The target is a transporter from Corynebacterium, possibly just one domain of it.

Target sequence: MTKTYRISGPKDDVAVDSLKDELSLVDGTHEVDVDLEAGHLTVVGFTFADEDIVQAAKNAGYVIEI

Starting antibody Fv, with heavy (HC) and light (LC) chains each numbered sequentially: VH: QVQLQQSGAELARPGASVKLSCKASGYTFTRFLIQWLKQRPGQGLEWIGAISPNSGKTKFTQKFKDKATLTADKSSTTAYMQLSSLASEDSAVYYCARFVTRLRGFDYWGQGTTLTVSS VL: QAVVTQESALTTSPGETVTLTCRSSTGAVTTSNYANWVQEKPDHLFTGLIGGTSIRLPGVPARFSGSLIGDKAALIITGAQTEDEAIYFCALDINGYYVFGGGTKLTVL

The two are predicted to dock like this:
Amino acid sequence: MTKTYRISGPKDDVAVDSLKDELSLVDGTHEVDVDLEAGHLTVVGFTFADEDIVQAAKNAGYVIEI
Amino acid sequence: QVQLQQSGAELARPGASVKLSCKASGYTFTRFLIQWLKQRPGQGLEWIGAISPNSGKTKFTQKFKDKATLTADKSSTTAYMQLSSLASEDSAVYYCARFVTRLRGFDYWGQGTTLTVSS
Amino acid sequence: QAVVTQESALTTSPGETVTLTCRSSTGAVTTSNYANWVQEKPDHLFTGLIGGTSIRLPGVPARFSGSLIGDKAALIITGAQTEDEAIYFCALDINGYYVFGGGTKLTVL
């Protein structure tokens, strides 16, 4: 299962690492691709809920739209 | 220098609980995950779970989700693992390790805490 | 239940190149398993070596490298030294959970 989200937030490497770490704690996630230039977050996994991805991003200082 | 200092050896009886500590220094505690691992003699390492000191979010393997509780105290830069309902199979050396994304993994490790559960 | 398998023991000599391997019961190891290699020296002294299959961690000697070889992750020690005598563990991210191998005891004679 693969979902792409619109995301905005800090662009520095340290902030992106924090985002990836928070997403790694969401059950069912496996791969994460962050493209802040395009404003895209792609999450690959077996099963994960949108609200858990939104909360993980928020914990790392990011905003996911819709 | 990055250091993870774990608490001293523990001796416990079956059915008890124990709380192990992992004091971090030399880096920004809230920036990295803390991972917990178990090593029994003659067996490999087992991954127990992880905690974000930043958010308090945790993740466990299924085997440990009812056995272990992970917490972190930002003010003391210390992570904790509580093990409950102790049994002989819980006798092991337990490690904490810092985690730097999946691309760098487990870079710094504590010295381990030996837990002995005996009747 | 995913199982990660390593050689139980290997023997090499100073100056030799030795390759340690890491196999998954779930299939071929890929970059999506983010293979990690850690070294255990006597008295529970653990040090990270390689992350993400091939990324050498800061302070790790250049003789250590990581790669994929066939269906396995590999740790390659080019020009082994006597201080490399240790137990080496690999860990694979399998569906969001790390699974460790049993470790390879490397003897350098």
């Amino acid at each position: 299962m693969t979902k792409t989200y619109r995301i905005s937030g800090p662009k520095d490497d340290v902030a992106v690492d924090s985002l990836k770490d928070e997403l790694s704690l969401v059950d069912g996630t496996h791969e994460v691709d962050v493209d802040l230039e395009a404003g895209h977050l792609t999450v690959v996994g077996f099963t994960f809920a949108d609200e858990d991805i939104v909360q993980a991003a928020k914990n790392a200082g990011y905003v996911i739209e819709i | 220098q990055v250091q993870l200092q774990q608490s001293g050896a523990e001796l416990a009886r079956p059915g008890a609980s124990v709380k192990l500590s992992c004091k971090a220094s030399g880096y920004t505690f809230t920036r990295f995950l803390i991972q917990w691992l178990k090593q029994r003699p003659g067996q490999g390492l087992e991954w127990i779970g992880a905690i974000s000191p930043n958010s308090g979010k945790t993740k466990f393997t299924q085997k440990f989700k009812d056995k272990a509780t992970l917490t972190a105290d930002k003010s003391s830069t210390t992570a904790y693992m509580q093990l409950s309902s102790l049994a002989s199979e819980d006798s092991a050396v337990y490690y904490c390790a810092r985690f730097v994304t999946r691309l760098r993994g487990f870079d710094y490790w504590g010295q381990g805490t030996t837990l002995t559960v005996s009747s | 239940q995913a199982v990660v398998t390593q050689e139980s023991a290997l023997t090499t000599s100073p100056g030799e190149t030795v390759t340690l391997t890491c196999r998954s019961s779930t299939g071929a190891v890929t970059t999506s398993n983010y293979a990690n290699w850690v070294q255990e020296k006597p008295d529970h002294l653990f040090t990270g070596l390689i992350g993400g299959t091939s990324i050498r961690l800061p302070g790790v000697p250049a003789r250590f490298s990581g790669s994929l070889i066939g269906d396995k992750a590999a740790l390659i020690i080019t020009g082994a030294q006597t201080e490399d005598e240790a137990i080496y563990f690999c860990a694979l991210d399998i569906n969001g959970y790390y699974v460790f191998g049993g470790g390879t005891k490397l003897t350098v004679l």

No experiment stands behind these structures or binding outcomes; all are computed predictions.

## Design 1: HC N54S

Q: HC N54, in CDR-H2, hydrogen-bonds to target E22 and the backbone of target N59. Say we engineer in N54S. Gain, loss, or no real change in predicted binding?

A: A large loss. No reliable pose emerges, and N54 stays. Serine is probably too short to bridge those partners as asparagine's amide does.

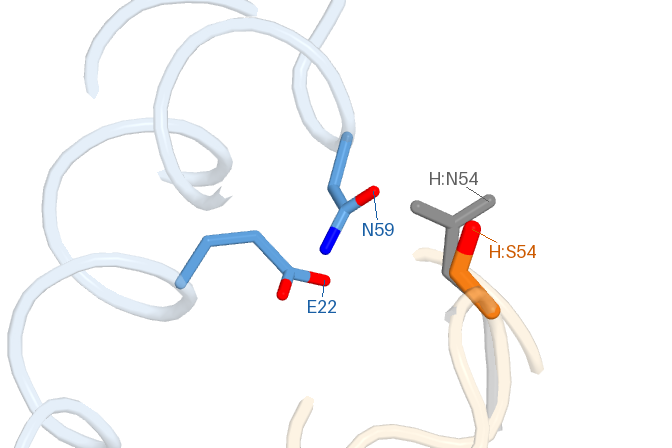
HC N54S near target E22 and N59, with the old side chain gray, the new one orange and target residues blue. These views use one predicted model apiece and draw its polar contacts as dashes; only those that persist from model to model count as bonds in the text.

## Design 2: HC K59R

Q: HC K59, in CDR-H2, hydrogen-bonds to the backbone of target S24 and rests against target L25. Is K59R predicted to bind better, worse, or the same?

A: Much worse, with no convincing placement on the target. Arginine preserves the charge, but its broad, flat tip may not fit where lysine's compact one does.

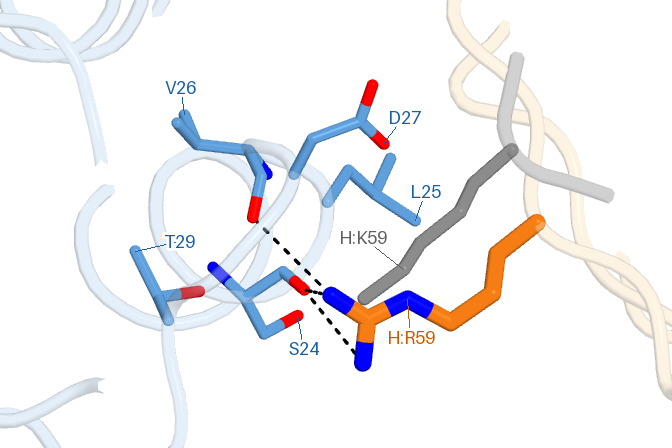
HC K59R with target S24, L25 and D27.

## Design 3: HC S55Y

Q: HC S55, also in CDR-H2, hydrogen-bonds to target E22 and sits against target N59. Does S55Y strengthen or weaken the modelled complex?

A: It weakens it greatly, leaving the pose uncertain. Tyrosine still offers a hydroxyl, but its ring likely crowds the site and carries that hydroxyl past E22.

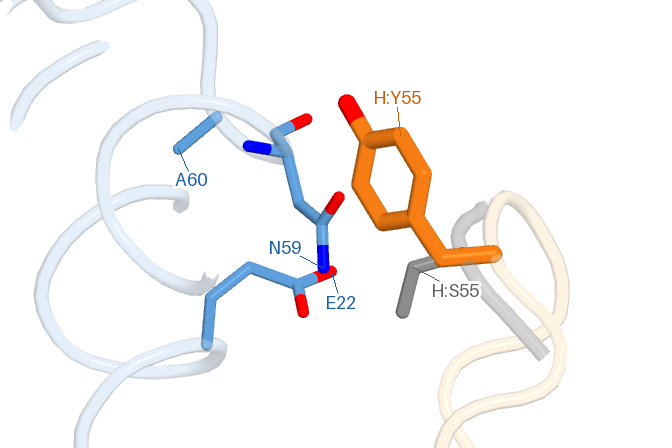
HC S55Y with target E22, N59 and A60.

## Design 4: HC K59Q

Q: Return to HC K59, which contacts target L25 and the S24 backbone. True or false: K59Q boosts predicted affinity.

A: False; it falls sharply, and no dependable pose remains. Glutamine can donate hydrogen bonds, but it is shorter and neutral. Together with arginine's result, this suggests that both reach and tip shape matter.

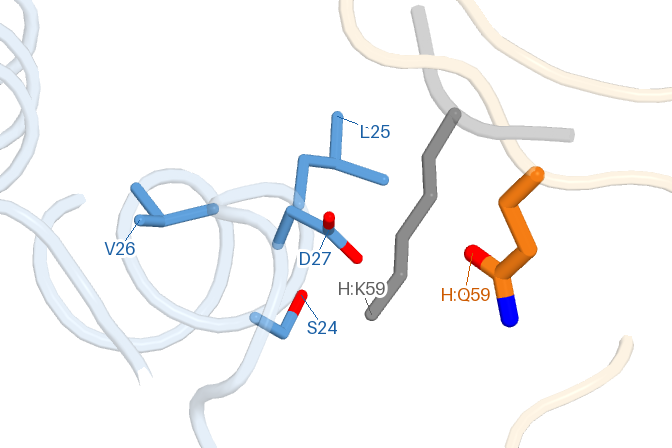
HC K59Q with target S24, L25 and D27.

## Design 5: HC S52G

Q: HC S52, in CDR-H2, hydrogen-bonds to target E22. How would you classify the computed effect of S52G: enhancing, neutral, or detrimental?

A: Strongly detrimental; the binder no longer docks convincingly. Glycine removes the hydroxyl that meets E22's carboxylate, and its flexibility may also loosen the loop.

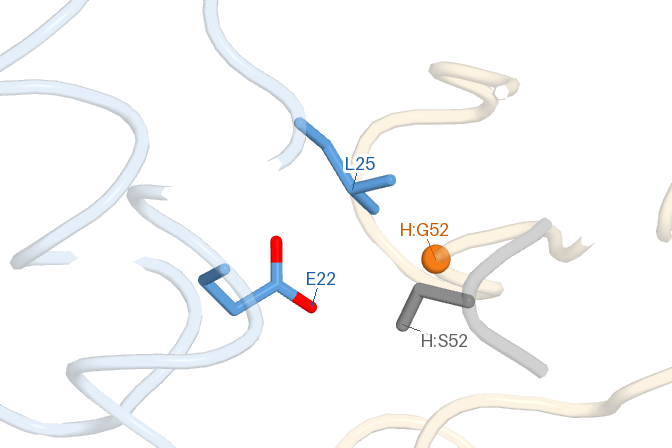
HC S52G with target E22 and L25.

## Design 6: HC K59F

Q: HC K59 lays its chain along target L25 and its amine against the S24 backbone. Is the binder improved by K59F?

A: It appears not; predicted binding is far worse, with no settled pose. Phenylalanine might suit a leucine neighbor, but cannot supply the hydrogen bond. All the replacements tried here plausibly lack lysine's combination of a slender chain and a small charged tip.

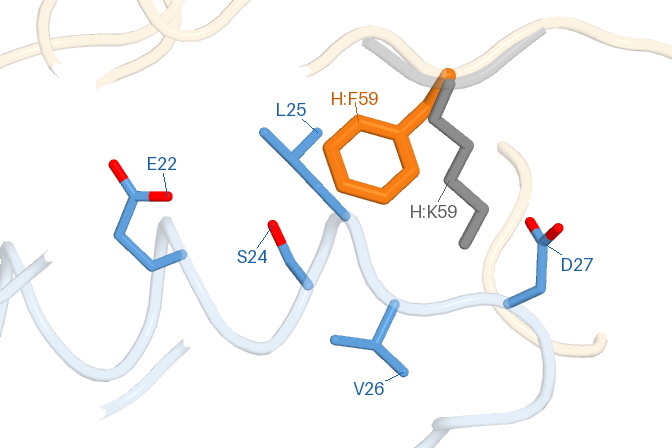
HC K59F with target S24, L25 and D27.

## Design 7: HC S52N

Q: Say we swap HC S52, a hydrogen-bond partner of target E22, for asparagine. Gain, loss, or no real change in modelled binding?

A: A heavy loss, without a trustworthy pose. Glycine offers no donor and asparagine a bulkier one, so this position seems to need serine's small, precisely placed hydroxyl.

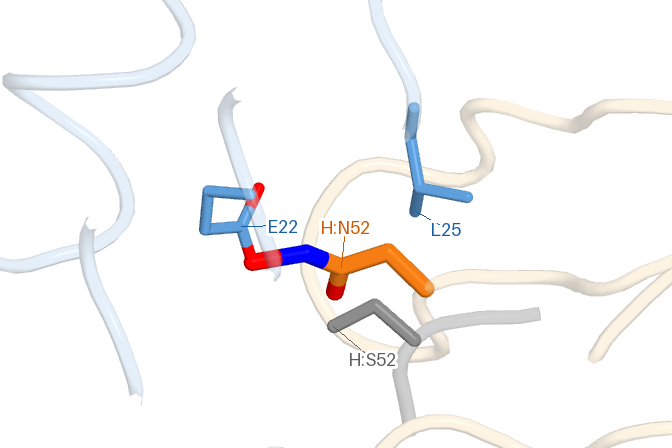
HC S52N with target E22 and L25.

## Design 8: HC L33P

Q: HC L33, in CDR-H1, nestles against D21 and L25 on a target helix. Should we expect L33P to bind better, worse, or the same?

A: Far worse in the prediction, which finds no clear pose. Proline lacks leucine's hydrophobic reach and may distort the backbone. The starting design remains the best design so far.

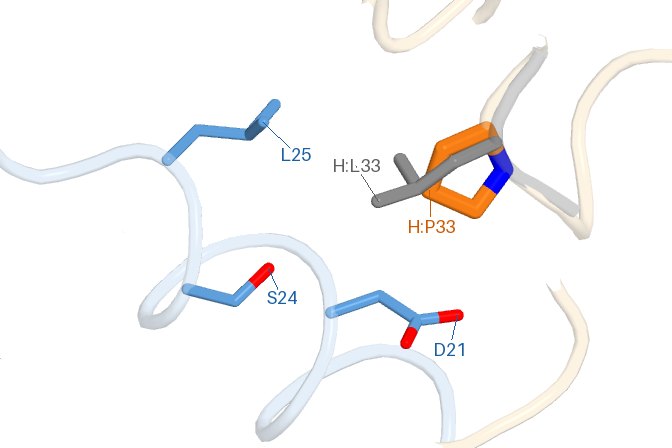
HC L33P with target D21, S24 and L25.

## Design 9: HC K57Q

Q: HC K57, in CDR-H2, leans on target L25. Does K57Q strengthen or weaken the predicted complex?

A: It strengthens it, and this becomes the best design so far. Q57 keeps the L25 contact, while HC R102 gains a salt bridge to target E31. Lysine's charge had no evident partner, so a neutral side chain may sit more comfortably beside leucine. The new salt bridge could also contribute.

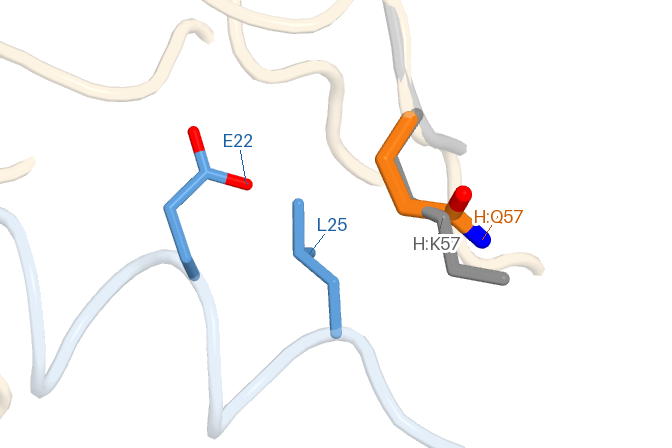
HC K57Q with target E22 and L25.

## Design 10: LC G96N

Q: LC G96, in CDR-L3, only grazes target T29 and H30. True or false: adding G96N raises predicted affinity.

A: False; it stays about level, so G96 is retained. N96 presses against target S24 and H30 and hydrogen-bonds to T29's side chain and backbone, while LC N95 gains a hydrogen bond to H30. However, HC N54 loses its bond to target E22, and LC Y34 loses hold of target E31. The gains and losses seem to cancel.

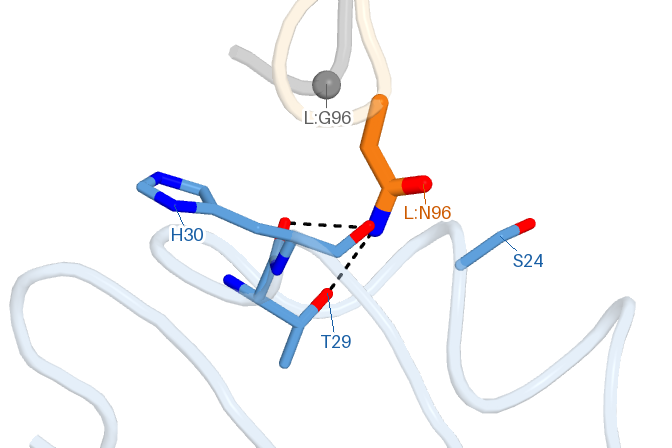
LC G96N with target S24, T29 and H30.

## Design 11: LC Y97V

Q: LC Y97, in CDR-L3, hydrogen-bonds to D27 in a target loop. Is the computed effect of Y97V enhancing, neutral, or detrimental?

A: Severely detrimental, and the pose becomes unreliable. Valine has neither tyrosine's length nor its hydroxyl, which probably leaves D27 without this partner.

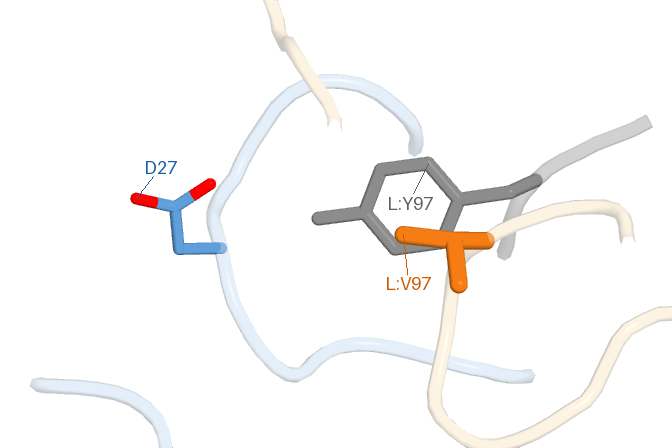
LC Y97V with target D27.

## Design 12: HC L33H

Q: HC L33 still lies against target D21 and L25. Does L33H improve the binder?

A: It appears not; predicted binding drops steeply, with no credible pose. Histidine could in principle pair with D21, but its polar ring likely fits L25 poorly. As with proline, the inference is that leucine's shape and nonpolar surface matter.

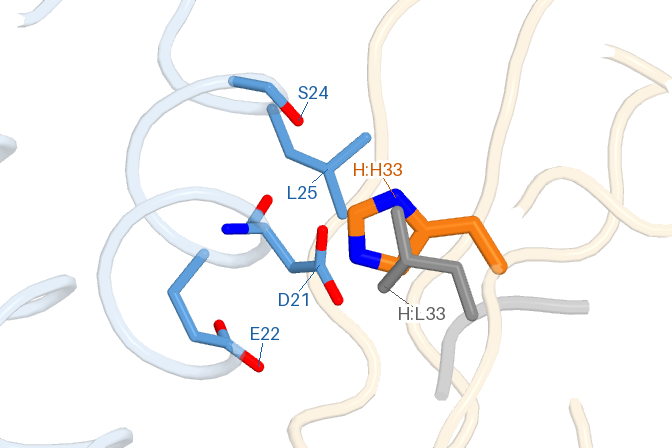
HC L33H with target D21, S24 and L25.

## Design 13: HC R102S

Q: HC R102, in CDR-H3, hydrogen-bonds to the backbone of target H30 and forms a salt bridge with target E31. Say we introduce R102S. Gain, loss, or no real change in predicted binding?

A: A large gain, carried forward alongside K57Q. S102 itself merely brushes target D17. Its neighbor HC T101 leaves D17 to rest against target K20 and hydrogen-bond to D21, and LC S32 gains a backbone hydrogen bond with target H30. Removing the bulky arginine may let the loops settle better, outweighing the lost salt bridge.

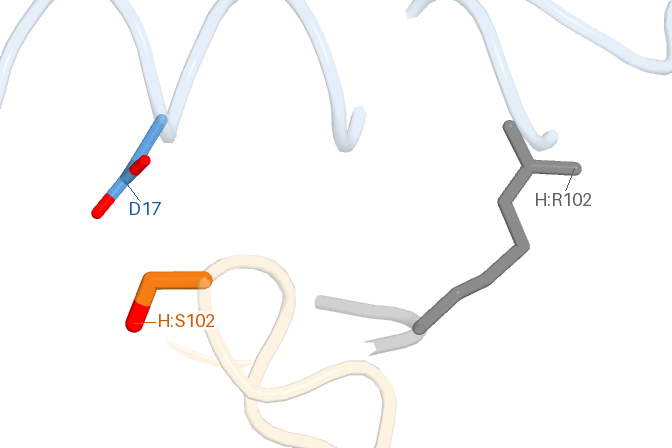
HC R102S with target D17.

## Design 14: HC T101R

Q: HC T101, in CDR-H3, now touches target K20 and hydrogen-bonds to D21. Is T101R predicted to be better, worse, or the same as the best design so far?

A: Better, and the swap is kept. R101 lies along target D17, K20 and D21, forms a salt bridge with D21, and hydrogen-bonds to S24. A long, positive side chain likely suits this acidic helix face, spanning turns that threonine cannot.

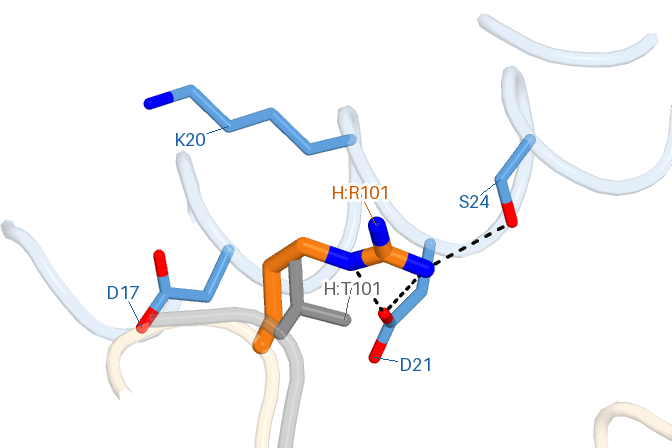
HC T101R with target D17, K20, D21 and S24.

## Design 15: HC F32L

Q: HC F32, in CDR-H1, makes only glancing contact with target D21. Does F32L strengthen or weaken the modelled complex?

A: It does neither to any real extent, so F32 stays. Leucine is just as peripheral to D21, suggesting that the ring contributes little to the interface.

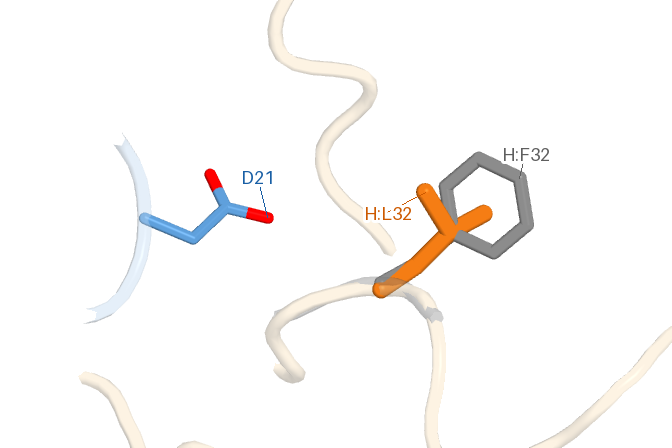
HC F32L with target D21.

## Design 16: HC A50G

Q: HC A50, in CDR-H2, sits at the fringe of target L25. True or false: A50G boosts computed affinity.

A: False; it stays roughly level, and A50 is retained. Glycine also scarcely meets L25, so alanine's methyl group probably neither helps nor obstructs much.

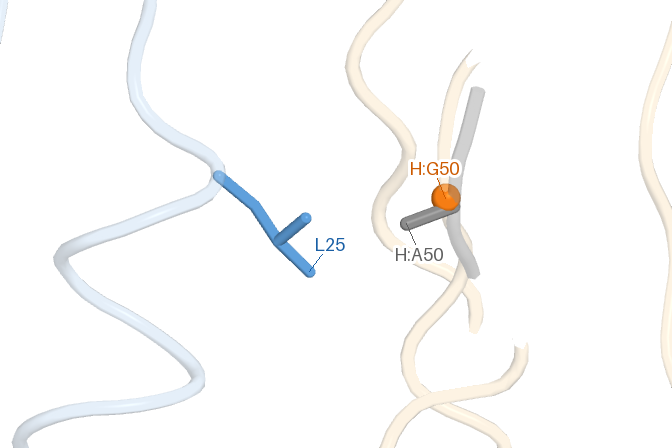
HC A50G with target L25.

## Design 17: HC R31S

Q: HC R31, in CDR-H1, lies against target V14. Would you classify R31S as enhancing, neutral, or detrimental for predicted affinity?

A: Essentially neutral, so R31 stays. Serine gives up V14 and only skims target D21, which suggests that the V14 contact is dispensable.

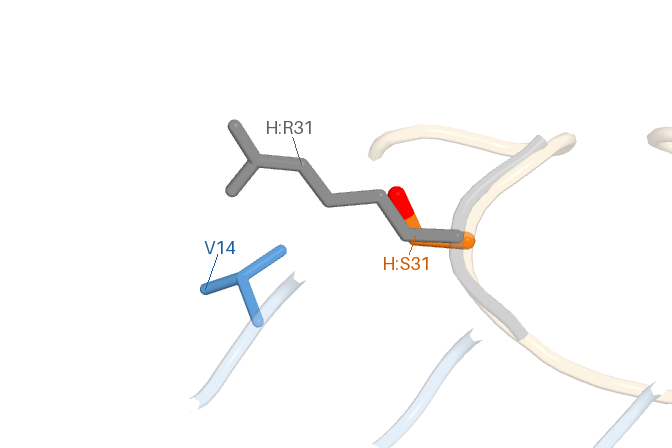
HC R31S with target V14.

## What this target wants

The best design overall carries HC K57Q+R102S+T101R. It is predicted to bind far better than the start, with a confidently modelled interface.

Final sequence: VH: QVQLQQSGAELARPGASVKLSCKASGYTFTRFLIQWLKQRPGQGLEWIGAISPNSGQTKFTQKFKDKATLTADKSSTTAYMQLSSLASEDSAVYYCARFVRSLRGFDYWGQGTTLTVSS VL: QAVVTQESALTTSPGETVTLTCRSSTGAVTTSNYANWVQEKPDHLFTGLIGGTSIRLPGVPARFSGSLIGDKAALIITGAQTEDEAIYFCALDINGYYVFGGGTKLTVL

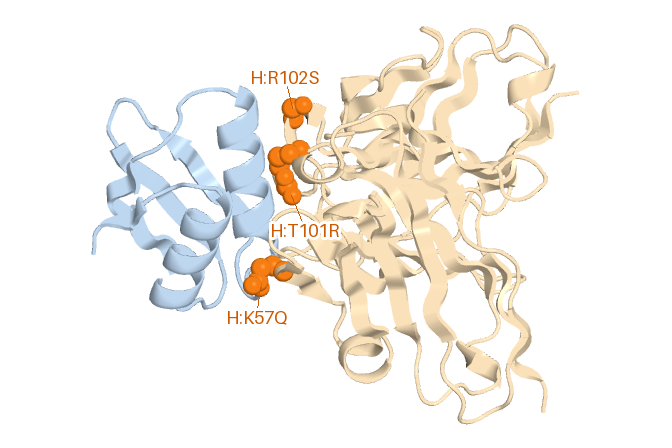
The final complex, with the target pale blue, the binder pale orange and the changed side chains as orange spheres.

The predictions favor small polar donors around target E22: HC S52, N54 and S55. Beside target L25, they favor leucine at HC 33, lysine at HC 59 reaching the S24 backbone, and neutral glutamine over lysine at HC 57. In CDR-H3, they favor arginine at HC 101 facing target D21, with a small serine next door at 102. LC Y97 appears to need its long reach and hydroxyl for target D27.

The final model also pairs HC framework K65 with target D27, HC R104 and LC Y34 with target E31, and LC N95 with target F46, though no swap tests those residues. HC 31, 32 and 50 and LC 96 tolerate the swaps tried without predicted benefit.

The predictions argue against disturbing HC 33, 52, 54, 55 and 59 or LC 97, where even swaps as mild as HC K59R cost heavily. They also caution against judging a residue by its own contacts alone, since a swap can help or hinder its neighbors' fit.